A minibinder against DndE

The target was DndE, a DNA sulfur modification protein from a Poribacteria bacterium. Its binding site was a largely helical surface where nonpolar side chains lay beside several acidic ones. The binder was a three-helix protein of 72 residues.

Target sequence: MRLNRIQISEDSRNKLSILKGRTGLLPNVLSRIGLMLSLTEANEPVLDVDTTDGSEFNRFTLMGEWDSLIIALLEERGSVNGMIKDNDTLVKYFRAHLNRGVLLLYSRVKGIEDLVNLLP

Starting binder sequence: MSRVQELFSELLREFLVILASDSSPNGKKIAEKIDEFRKYAKKFRVSILSGDEEAAIEELERMQAILRRLRA

Backbone model:
């Protein structure tokens, strides 16, 4: 499966900029945390989000050393839950988790110290 | 929630504690262990794809141990 380039929504791009100011962390690090945070949520994200007007990430810049772990969890969960049928739905599923992850961070994190309480 | 999902959440929680600390010391320690962390992440993916849940759990535990050493 190919996930070389992942677009995010303009709303997510704006939230990442705000989160950078709150935490001092770069957008690729924040996106990575958000994506992983979304993968800890039991409910599936909404797949029909329009993301064509936002920023674009290179896969390896986004996921770094977590790449194989994140991809494995996303593929396993998405396949078991019927969210992934082909490469197109895989990309949409990945993007949905990423955009949801950014929203979750934005709502929960006011400063770097809030990271330690991000998970229940 | 499966044991794999529980360990993933724990792993993320450990990582977040590291990031909340001084990024300069964490960057140095993480760089020292990055290849080992990536090795187990790759093994985890192979284990999940082959349905070997016991191996997948062991690989996550190894990754968690790496992160715990970075906190020490």
């Amino acid at each position: 499966m190919r996930l070389n380039r992942i677009q995010i929504s303009e709303d997510s791009r704006n939230k990442l900029s705000i989160l950078k100011g709150r935490t001092g962390l770069l957008p690729n690090v924040l996106s990575r945390i958000g994506l992983m945070l979304s993968l800890t949520e039991a409910n599936e994200p909404v797949l029909d989000v329009d993301t064509t007007d936002g920023s674009e990430f290179n896969r390896f810049t986004l996921m770094g050393e977590w790449d194989s772990l994140i991809i494995a969890l996303l593929e396993e969960r998405g396949s078991v839950n019927g969210m992934i049928k082909d490469n197109d739905t895989l990309v949409k599923y990945f993007r949905a988790h990423l955009n949801r992850g950014v929203l979750l961070l934005y709502s929960r994190v006011k400063g770097i110290e809030d990271l330690v309480n991000l998970l229940p | 929630m499966s044991r794999v999902q529980e360990l993933f959440s724990e792993l993320l929680r450990e990582f977040l504690v590291i990031l909340a600390s001084d990024s300069s010391p964490n960057g140095k320690k993480i760089a020292e262990k990055i290849d080992e962390f990536r090795k187990y992440a790759k093994k985890f993916r192979v284990s999940i794809l082959s349905g070997d849940e016991e191996a997948a759990i062991e690989e996550l535990e190894r990754m968690q141990a790496i992160l715990r050493r970075l906190r020490a």

At the start, the binder's first helix laid Phe8, Leu11, Leu12, Phe15, Leu16 and Leu19 across a nonpolar patch that included target Ile33, Met36, Trp66 and Leu73. Its second helix ran from target Glu65 to Glu76, and binder Arg45 formed a salt bridge with target Glu75.

All structures and changes in binding described here were computed, not measured. Each step made a few swaps in the incumbent, the best binder so far, and only predicted improvements were carried forward.

Swapping Leu12 to Val, Ile18 to Val and Ala20 to Val yielded a binder predicted to grip the target far less firmly than the incumbent. The variant could not be placed reliably. Of these first-helix residues, only Leu12 had been well engaged, against target Met36 and Leu119. Valine is shorter than leucine and ill suited to helices, so both reach and helix stability may have suffered.

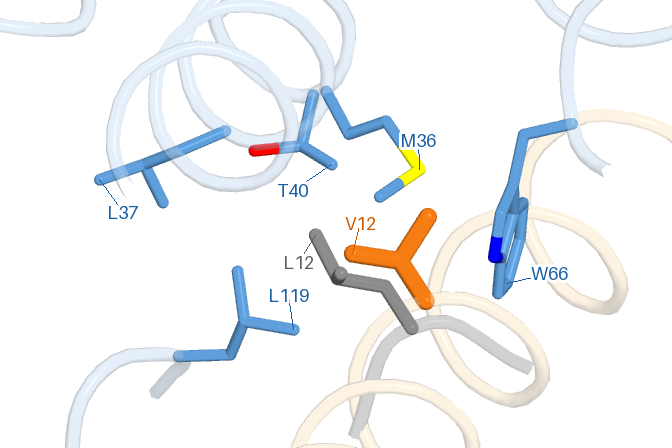
Leu12 to Val is shown with the old side chain in gray, the new in orange, and target residues, including Met36 and Leu119, in blue. In every panel, a dashed line is a polar contact in that particular model; a bond that most other predictions lack is treated as absent in the text.

With Phe37 to Val and Arg38 to Tyr, predicted binding weakened. On the second helix, Phe37 had rested against target Glu65 and Trp66, whereas valine only grazed Trp66. Tyr38 kept arginine's contact with target Glu65, and binder Met63 left target Leu69. Lost packing was a plausible cause, though neither swap was tested alone.

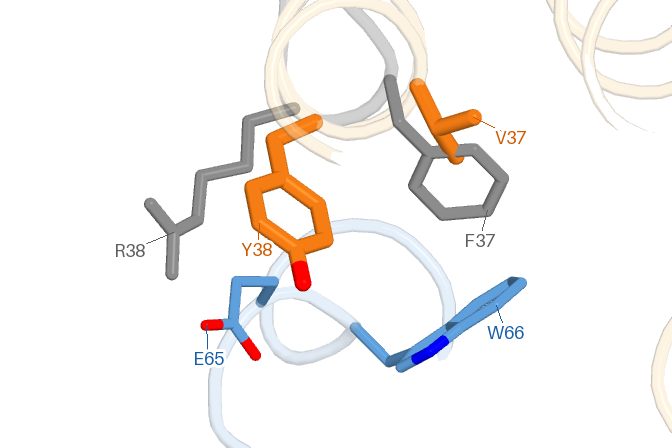
Arg38 to Tyr and Phe37 to Val are shown beside target Glu65 and Trp66.

For the variant with Arg13 to Tyr and Phe15 to Asn, the modelled interface bound far worse. No dependable arrangement emerged. Arg13 had touched target Leu119 and hydrogen-bonded to the backbone of Pro120, while Phe15 had covered target Met36 and Trp66. A small polar amide was probably a poor substitute for a ring on that greasy surface.

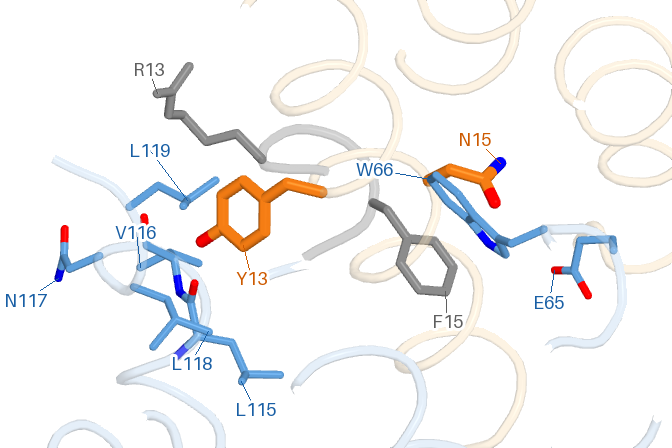
Arg13 to Tyr and Phe15 to Asn are shown with target Glu65, Trp66 and Leu115 through Leu119.

Changing Phe8 to Leu and Arg38 to Met gave a binder expected to hold the target much less firmly. Its position on the target was uncertain. Phe8 had nestled among target Met36, Leu39, Thr40, Leu69 and Leu73, a space leucine may have filled incompletely. Arg38 had met only target Glu65.

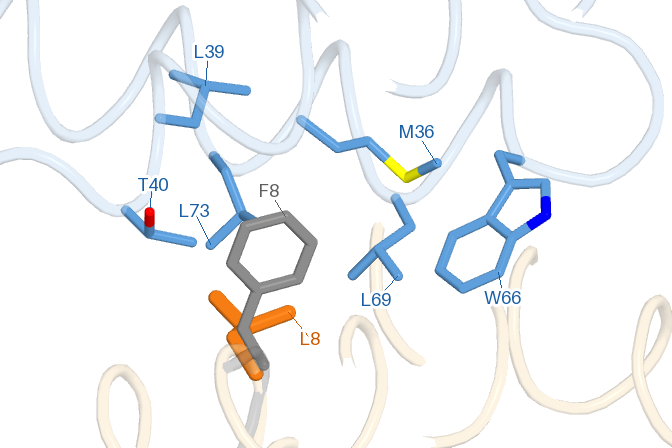
Phe8 to Leu is shown among target Met36, Leu39, Thr40, Leu69 and Leu73.

With Phe8 to Tyr and Phe37 to Met, computed binding weakened sharply. The binder docked differently, with Tyr8 lying against target Leu73 and Arg77 and hydrogen-bonding to the Leu73 backbone. Met37 met target Leu69 in place of Glu65 and Trp66. A hydroxyl is costly to bury without a partner, which may have disfavored the ring's original seat.

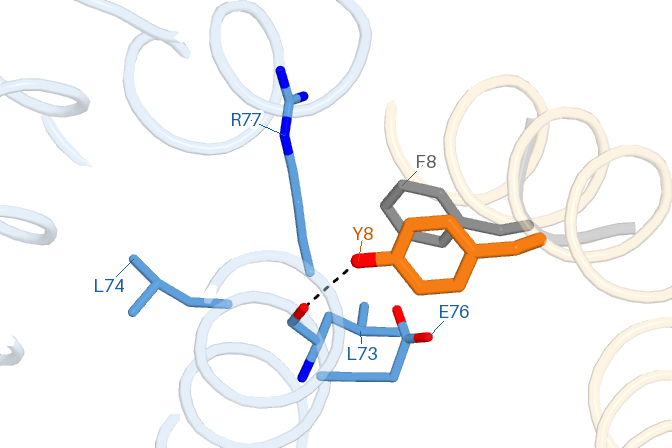
Phe8 to Tyr is shown near target Leu73, Glu76 and Arg77.

For the variant with Phe8 to Tyr, Lys42 to Ala and Leu67 to Tyr, the interface was predicted to bind far worse. No trustworthy placement was found. Binder Lys42 and Leu67 had only brushed target Ser68 and Trp66, respectively, so suspicion fell on the closely packed position 8, without proof.

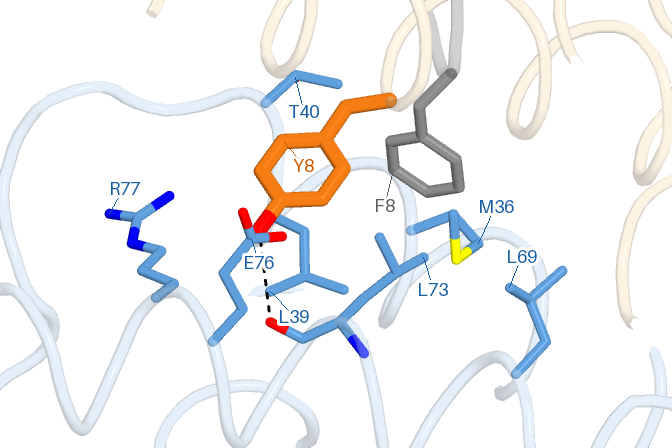
Phe8 to Tyr is shown with target residues including Met36, Leu39, Leu69 and Leu73.

Swapping Phe8 to His, Phe15 to Thr and Lys42 to Ala produced a binder with a looser predicted grip. In a different docking arrangement, His8 hydrogen-bonded to target Glu76, Thr15 touched target Met36 and Leu73, and Ala42 had no lasting partner. The new polar bond apparently did not repay the loss of both phenyl rings from the nonpolar patch.

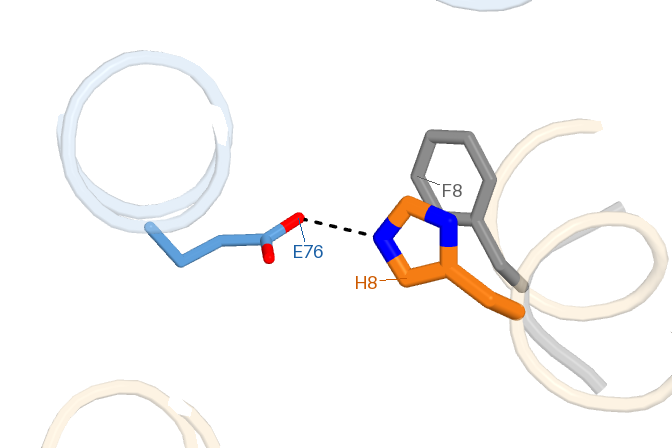
Phe8 to His is shown beside target Glu76.

With Arg13 to Asp and Phe37 to Leu, modelled binding fell steeply. The complex had no well-defined geometry. Short, negative aspartate could not donate a side-chain hydrogen bond to the backbone of target Pro120 as arginine could, and leucine offered less surface to target Trp66. Either change may have contributed.

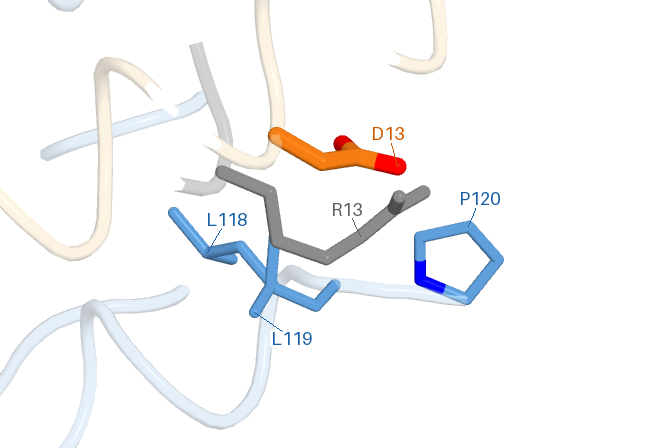
Arg13 to Asp is shown near target Leu118, Leu119 and Pro120.

For the variant with Arg38 to Glu and Leu70 to Ile, the computed interface bound better. Position 38 still leaned on target Glu65 despite the charge reversal, and position 70, on the third helix, had no regular target contact before or after. Binder Leu19 newly reached target Leu25, but the contacts did not clearly explain the gain. This variant became the incumbent.

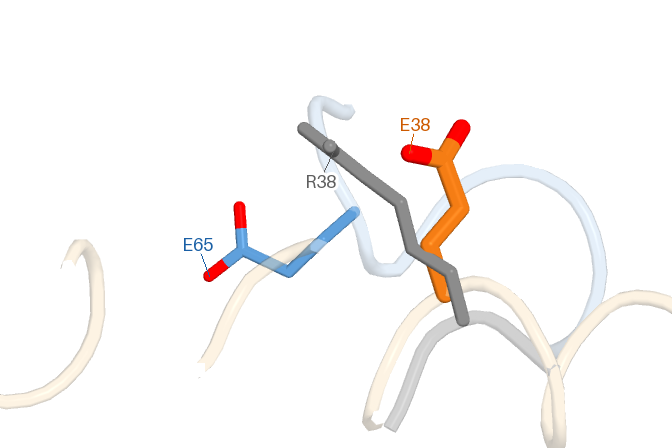
Arg38 to Glu is shown beside target Glu65.

Changing Phe8 to His and Lys42 to Met yielded a binder predicted to grip far less firmly than the new incumbent. It could not be positioned with confidence. Lys42 had merely skimmed target Ser68, so the likelier fault was a smaller, more polar ring among target Met36, Leu39 and Leu73.

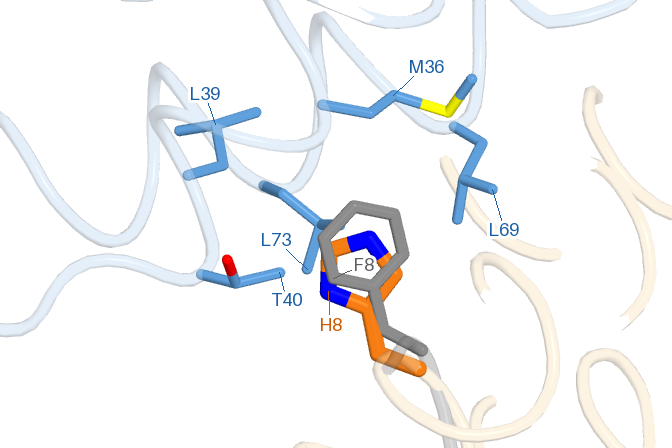
Phe8 to His is shown among target Met36, Leu39, Thr40, Leu69 and Leu73.

With Phe8 to Tyr, Leu12 to Val and Arg13 to Gly, predicted binding weakened greatly. The binder slid, Tyr8 bonding to the backbone of target Leu73 and Val12 settling on target Met36, Leu39 and Thr40. Gly13 lost the bond to target Pro120, and binder Gln5 lost its own to the backbone of target Leu39. Binder Phe15 and Leu16 found new partners, but glycine may also have loosened the helix.

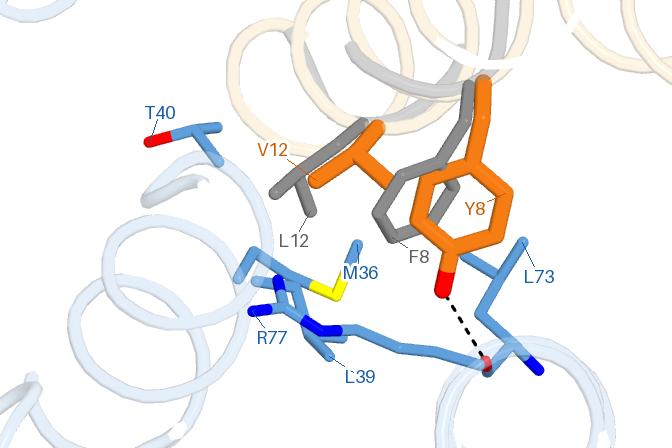
Phe8 to Tyr and Leu12 to Val are shown with target Met36, Leu39, Thr40, Leu73 and Arg77.

For the variant with Phe8 to Tyr, Val17 to Thr and Phe37 to Val, the modelled interface bound far worse. The binder shifted in this step too. Tyr8 bonded to the backbone of target Leu73, Val37 met target Leu69, and Thr17 had no consistent partner. Binder Gln5, Leu11 and Leu12 lost target Leu39, Trp66 and Leu119, respectively, which perhaps outweighed the new contacts.

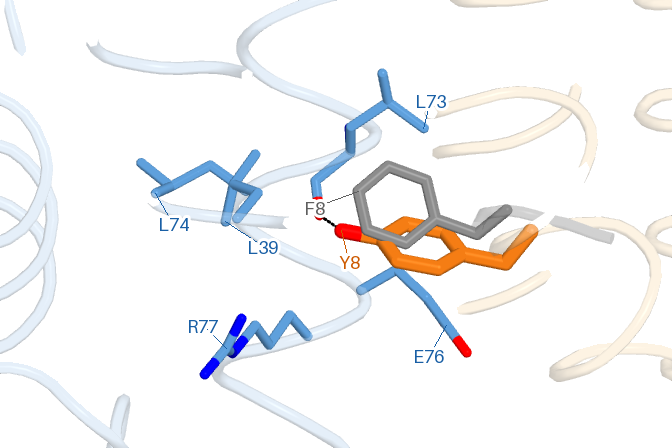
Phe8 to Tyr is shown near target Leu39, Leu73, Glu76 and Arg77.

Swapping Leu11 to Val, Ile34 to Asn and Glu38 to Arg gave a binder expected to grip about as firmly as the incumbent. Val11 still touched target Trp66, and Arg38 formed a salt bridge with target Glu65, which Asn34 now scarcely reached. Binder Phe15 and Leu19 parted from target Met36 and Leu25. Gains and losses may have cancelled, and the incumbent kept Glu38.

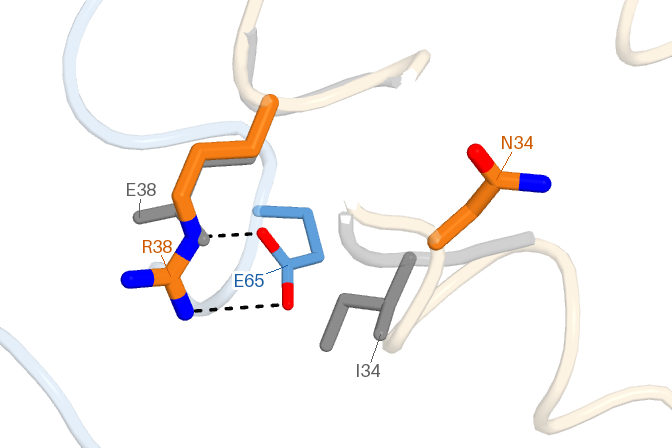
Glu38 to Arg and Ile34 to Asn are shown beside target Glu65.

With Pro25 to Thr and Ile48 to Ala, computed binding dropped sharply. Ile48, on the second helix, had pressed against target Ala72 and Glu76, whereas alanine hardly reached Glu76. In the binder's loop, Thr25 lost proline's faint contact with target Gly24, and nearby Leu19 left target Leu25. Reduced packing and a floppier loop were both plausible causes.

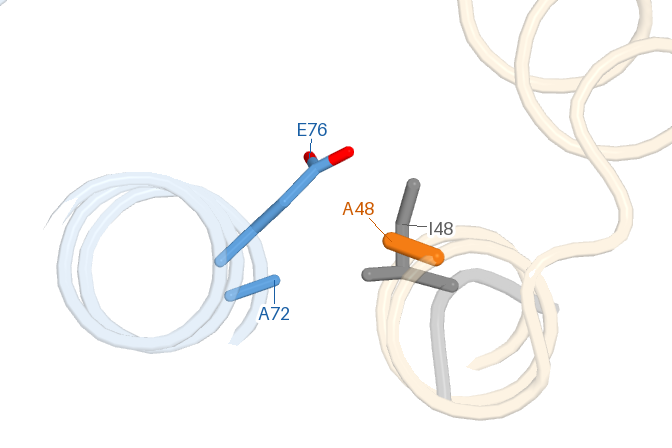
Ile48 to Ala is shown with target Ala72 and Glu76.

For the variant with Ile30 to Thr and Ile48 to Leu, the interface was predicted to bind much worse. The binder took up a different position. Thr30 lay on target Trp66, where isoleucine had only grazed Glu65, and Leu48 met target Val80 instead of Ala72 and Glu76. Since leucine and isoleucine are isomers, shape may have mattered at position 48, though Thr30 could share the blame.

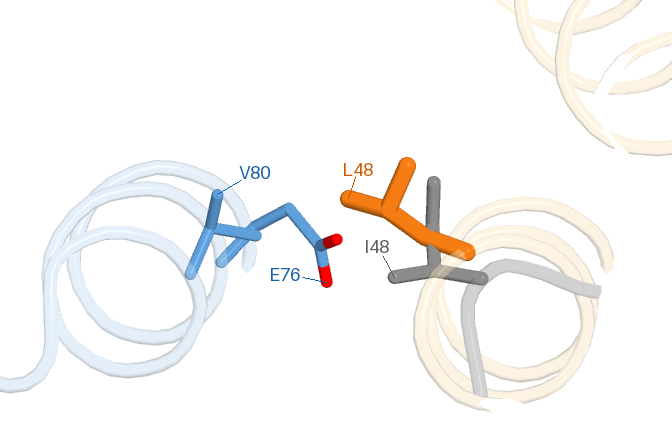
Ile48 to Leu is shown with target Glu76 and Val80.

Changing Ala31 to Leu, Phe37 to Val and Ala56 to Lys yielded a binder predicted to grip more firmly. Lys56 reached from the third helix to form a salt bridge with target Glu76, Val37 moved onto target Leu69, and Leu31 brushed target Glu65. As the binder shifted, Phe8 left target Met36 and Leu39 and gained Glu76, while binder Leu12 took up target Leu39 and Thr40. Val37 had appeared in losing variants, so the salt bridge was an attractive, though unisolated, explanation. All three swaps were carried forward.

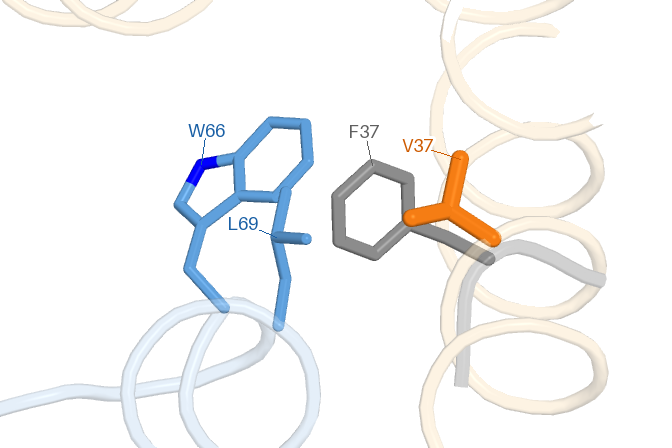
Phe37 to Val is shown with target Trp66 and Leu69.

With Phe8 to Tyr and Asn26 to Tyr, modelled binding improved. Tyr8 kept the ring's contacts with target Leu73 and Glu76 and added a hydrogen bond to the Leu73 backbone. Unlike in earlier steps, the ring already sat there, which may have made the hydroxyl easy to accept. In the loop, where asparagine had lacked a partner, Tyr26 lay against target Glu65 and Trp66 and hydrogen-bonded to the latter. Binder Asp22 also reached target Leu25 and Val29. Either tyrosine could have supplied the gain, and both were kept.

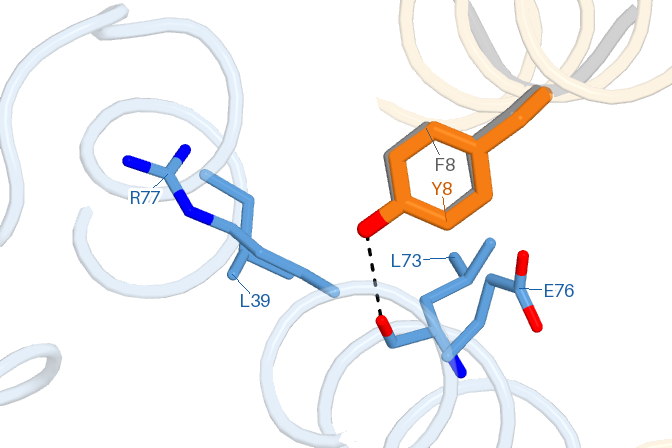
Phe8 to Tyr is shown alongside target Leu39, Leu73, Glu76 and Arg77.

This last incumbent was the best design, with a confidently modelled interface and far better predicted binding than the start. It carried Phe8 to Tyr, Asn26 to Tyr, Ala31 to Leu, Phe37 to Val, Arg38 to Glu, Ala56 to Lys and Leu70 to Ile.

Final binder sequence: MSRVQELYSELLREFLVILASDSSPYGKKILEKIDEVEKYAKKFRVSILSGDEEAKIEELERMQAILRRIRA

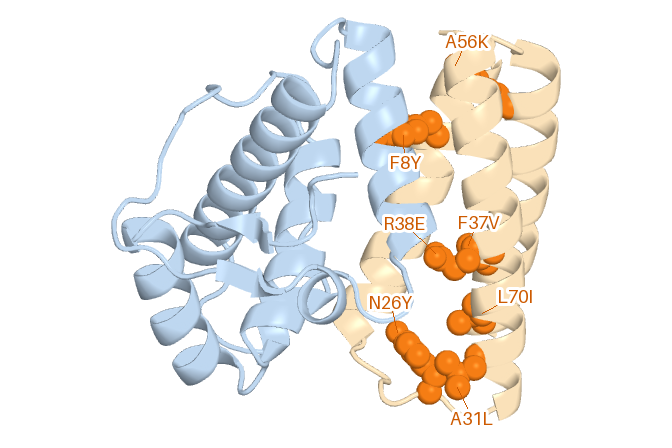
The final complex is shown with the target in pale blue, the binder in pale orange, and side chains that differ from the start as orange spheres.

The predictions favored a nonpolar center, with binder Leu12, Phe15, Leu16 and Leu19 covering the surface around target Ile33, Met36 and Trp66. At the acidic edge, they favored binder Arg45 and Lys56 opposite target Glu75 and Glu76, with binder Ile48 packed alongside. Binder Tyr8 and Tyr26 combined ring packing with hydrogen bonds to target Leu73 and Trp66. Binder Glu38 bonded to the backbone of target Asp67, Ser68 and Leu69, the start of a helix and a natural site for a carboxylate, although an arginine variant had fared about as well before the binder shifted.

Variants with smaller or more polar residues at binder positions 12 and 15, replacements for Arg13 or Ile48, or leucine or histidine at position 8 were disfavored, though always in company with other swaps. Tyr8 and Val37 depended on context, and the predictions favored them only in the shifted binder that also carried Leu31 and Lys56.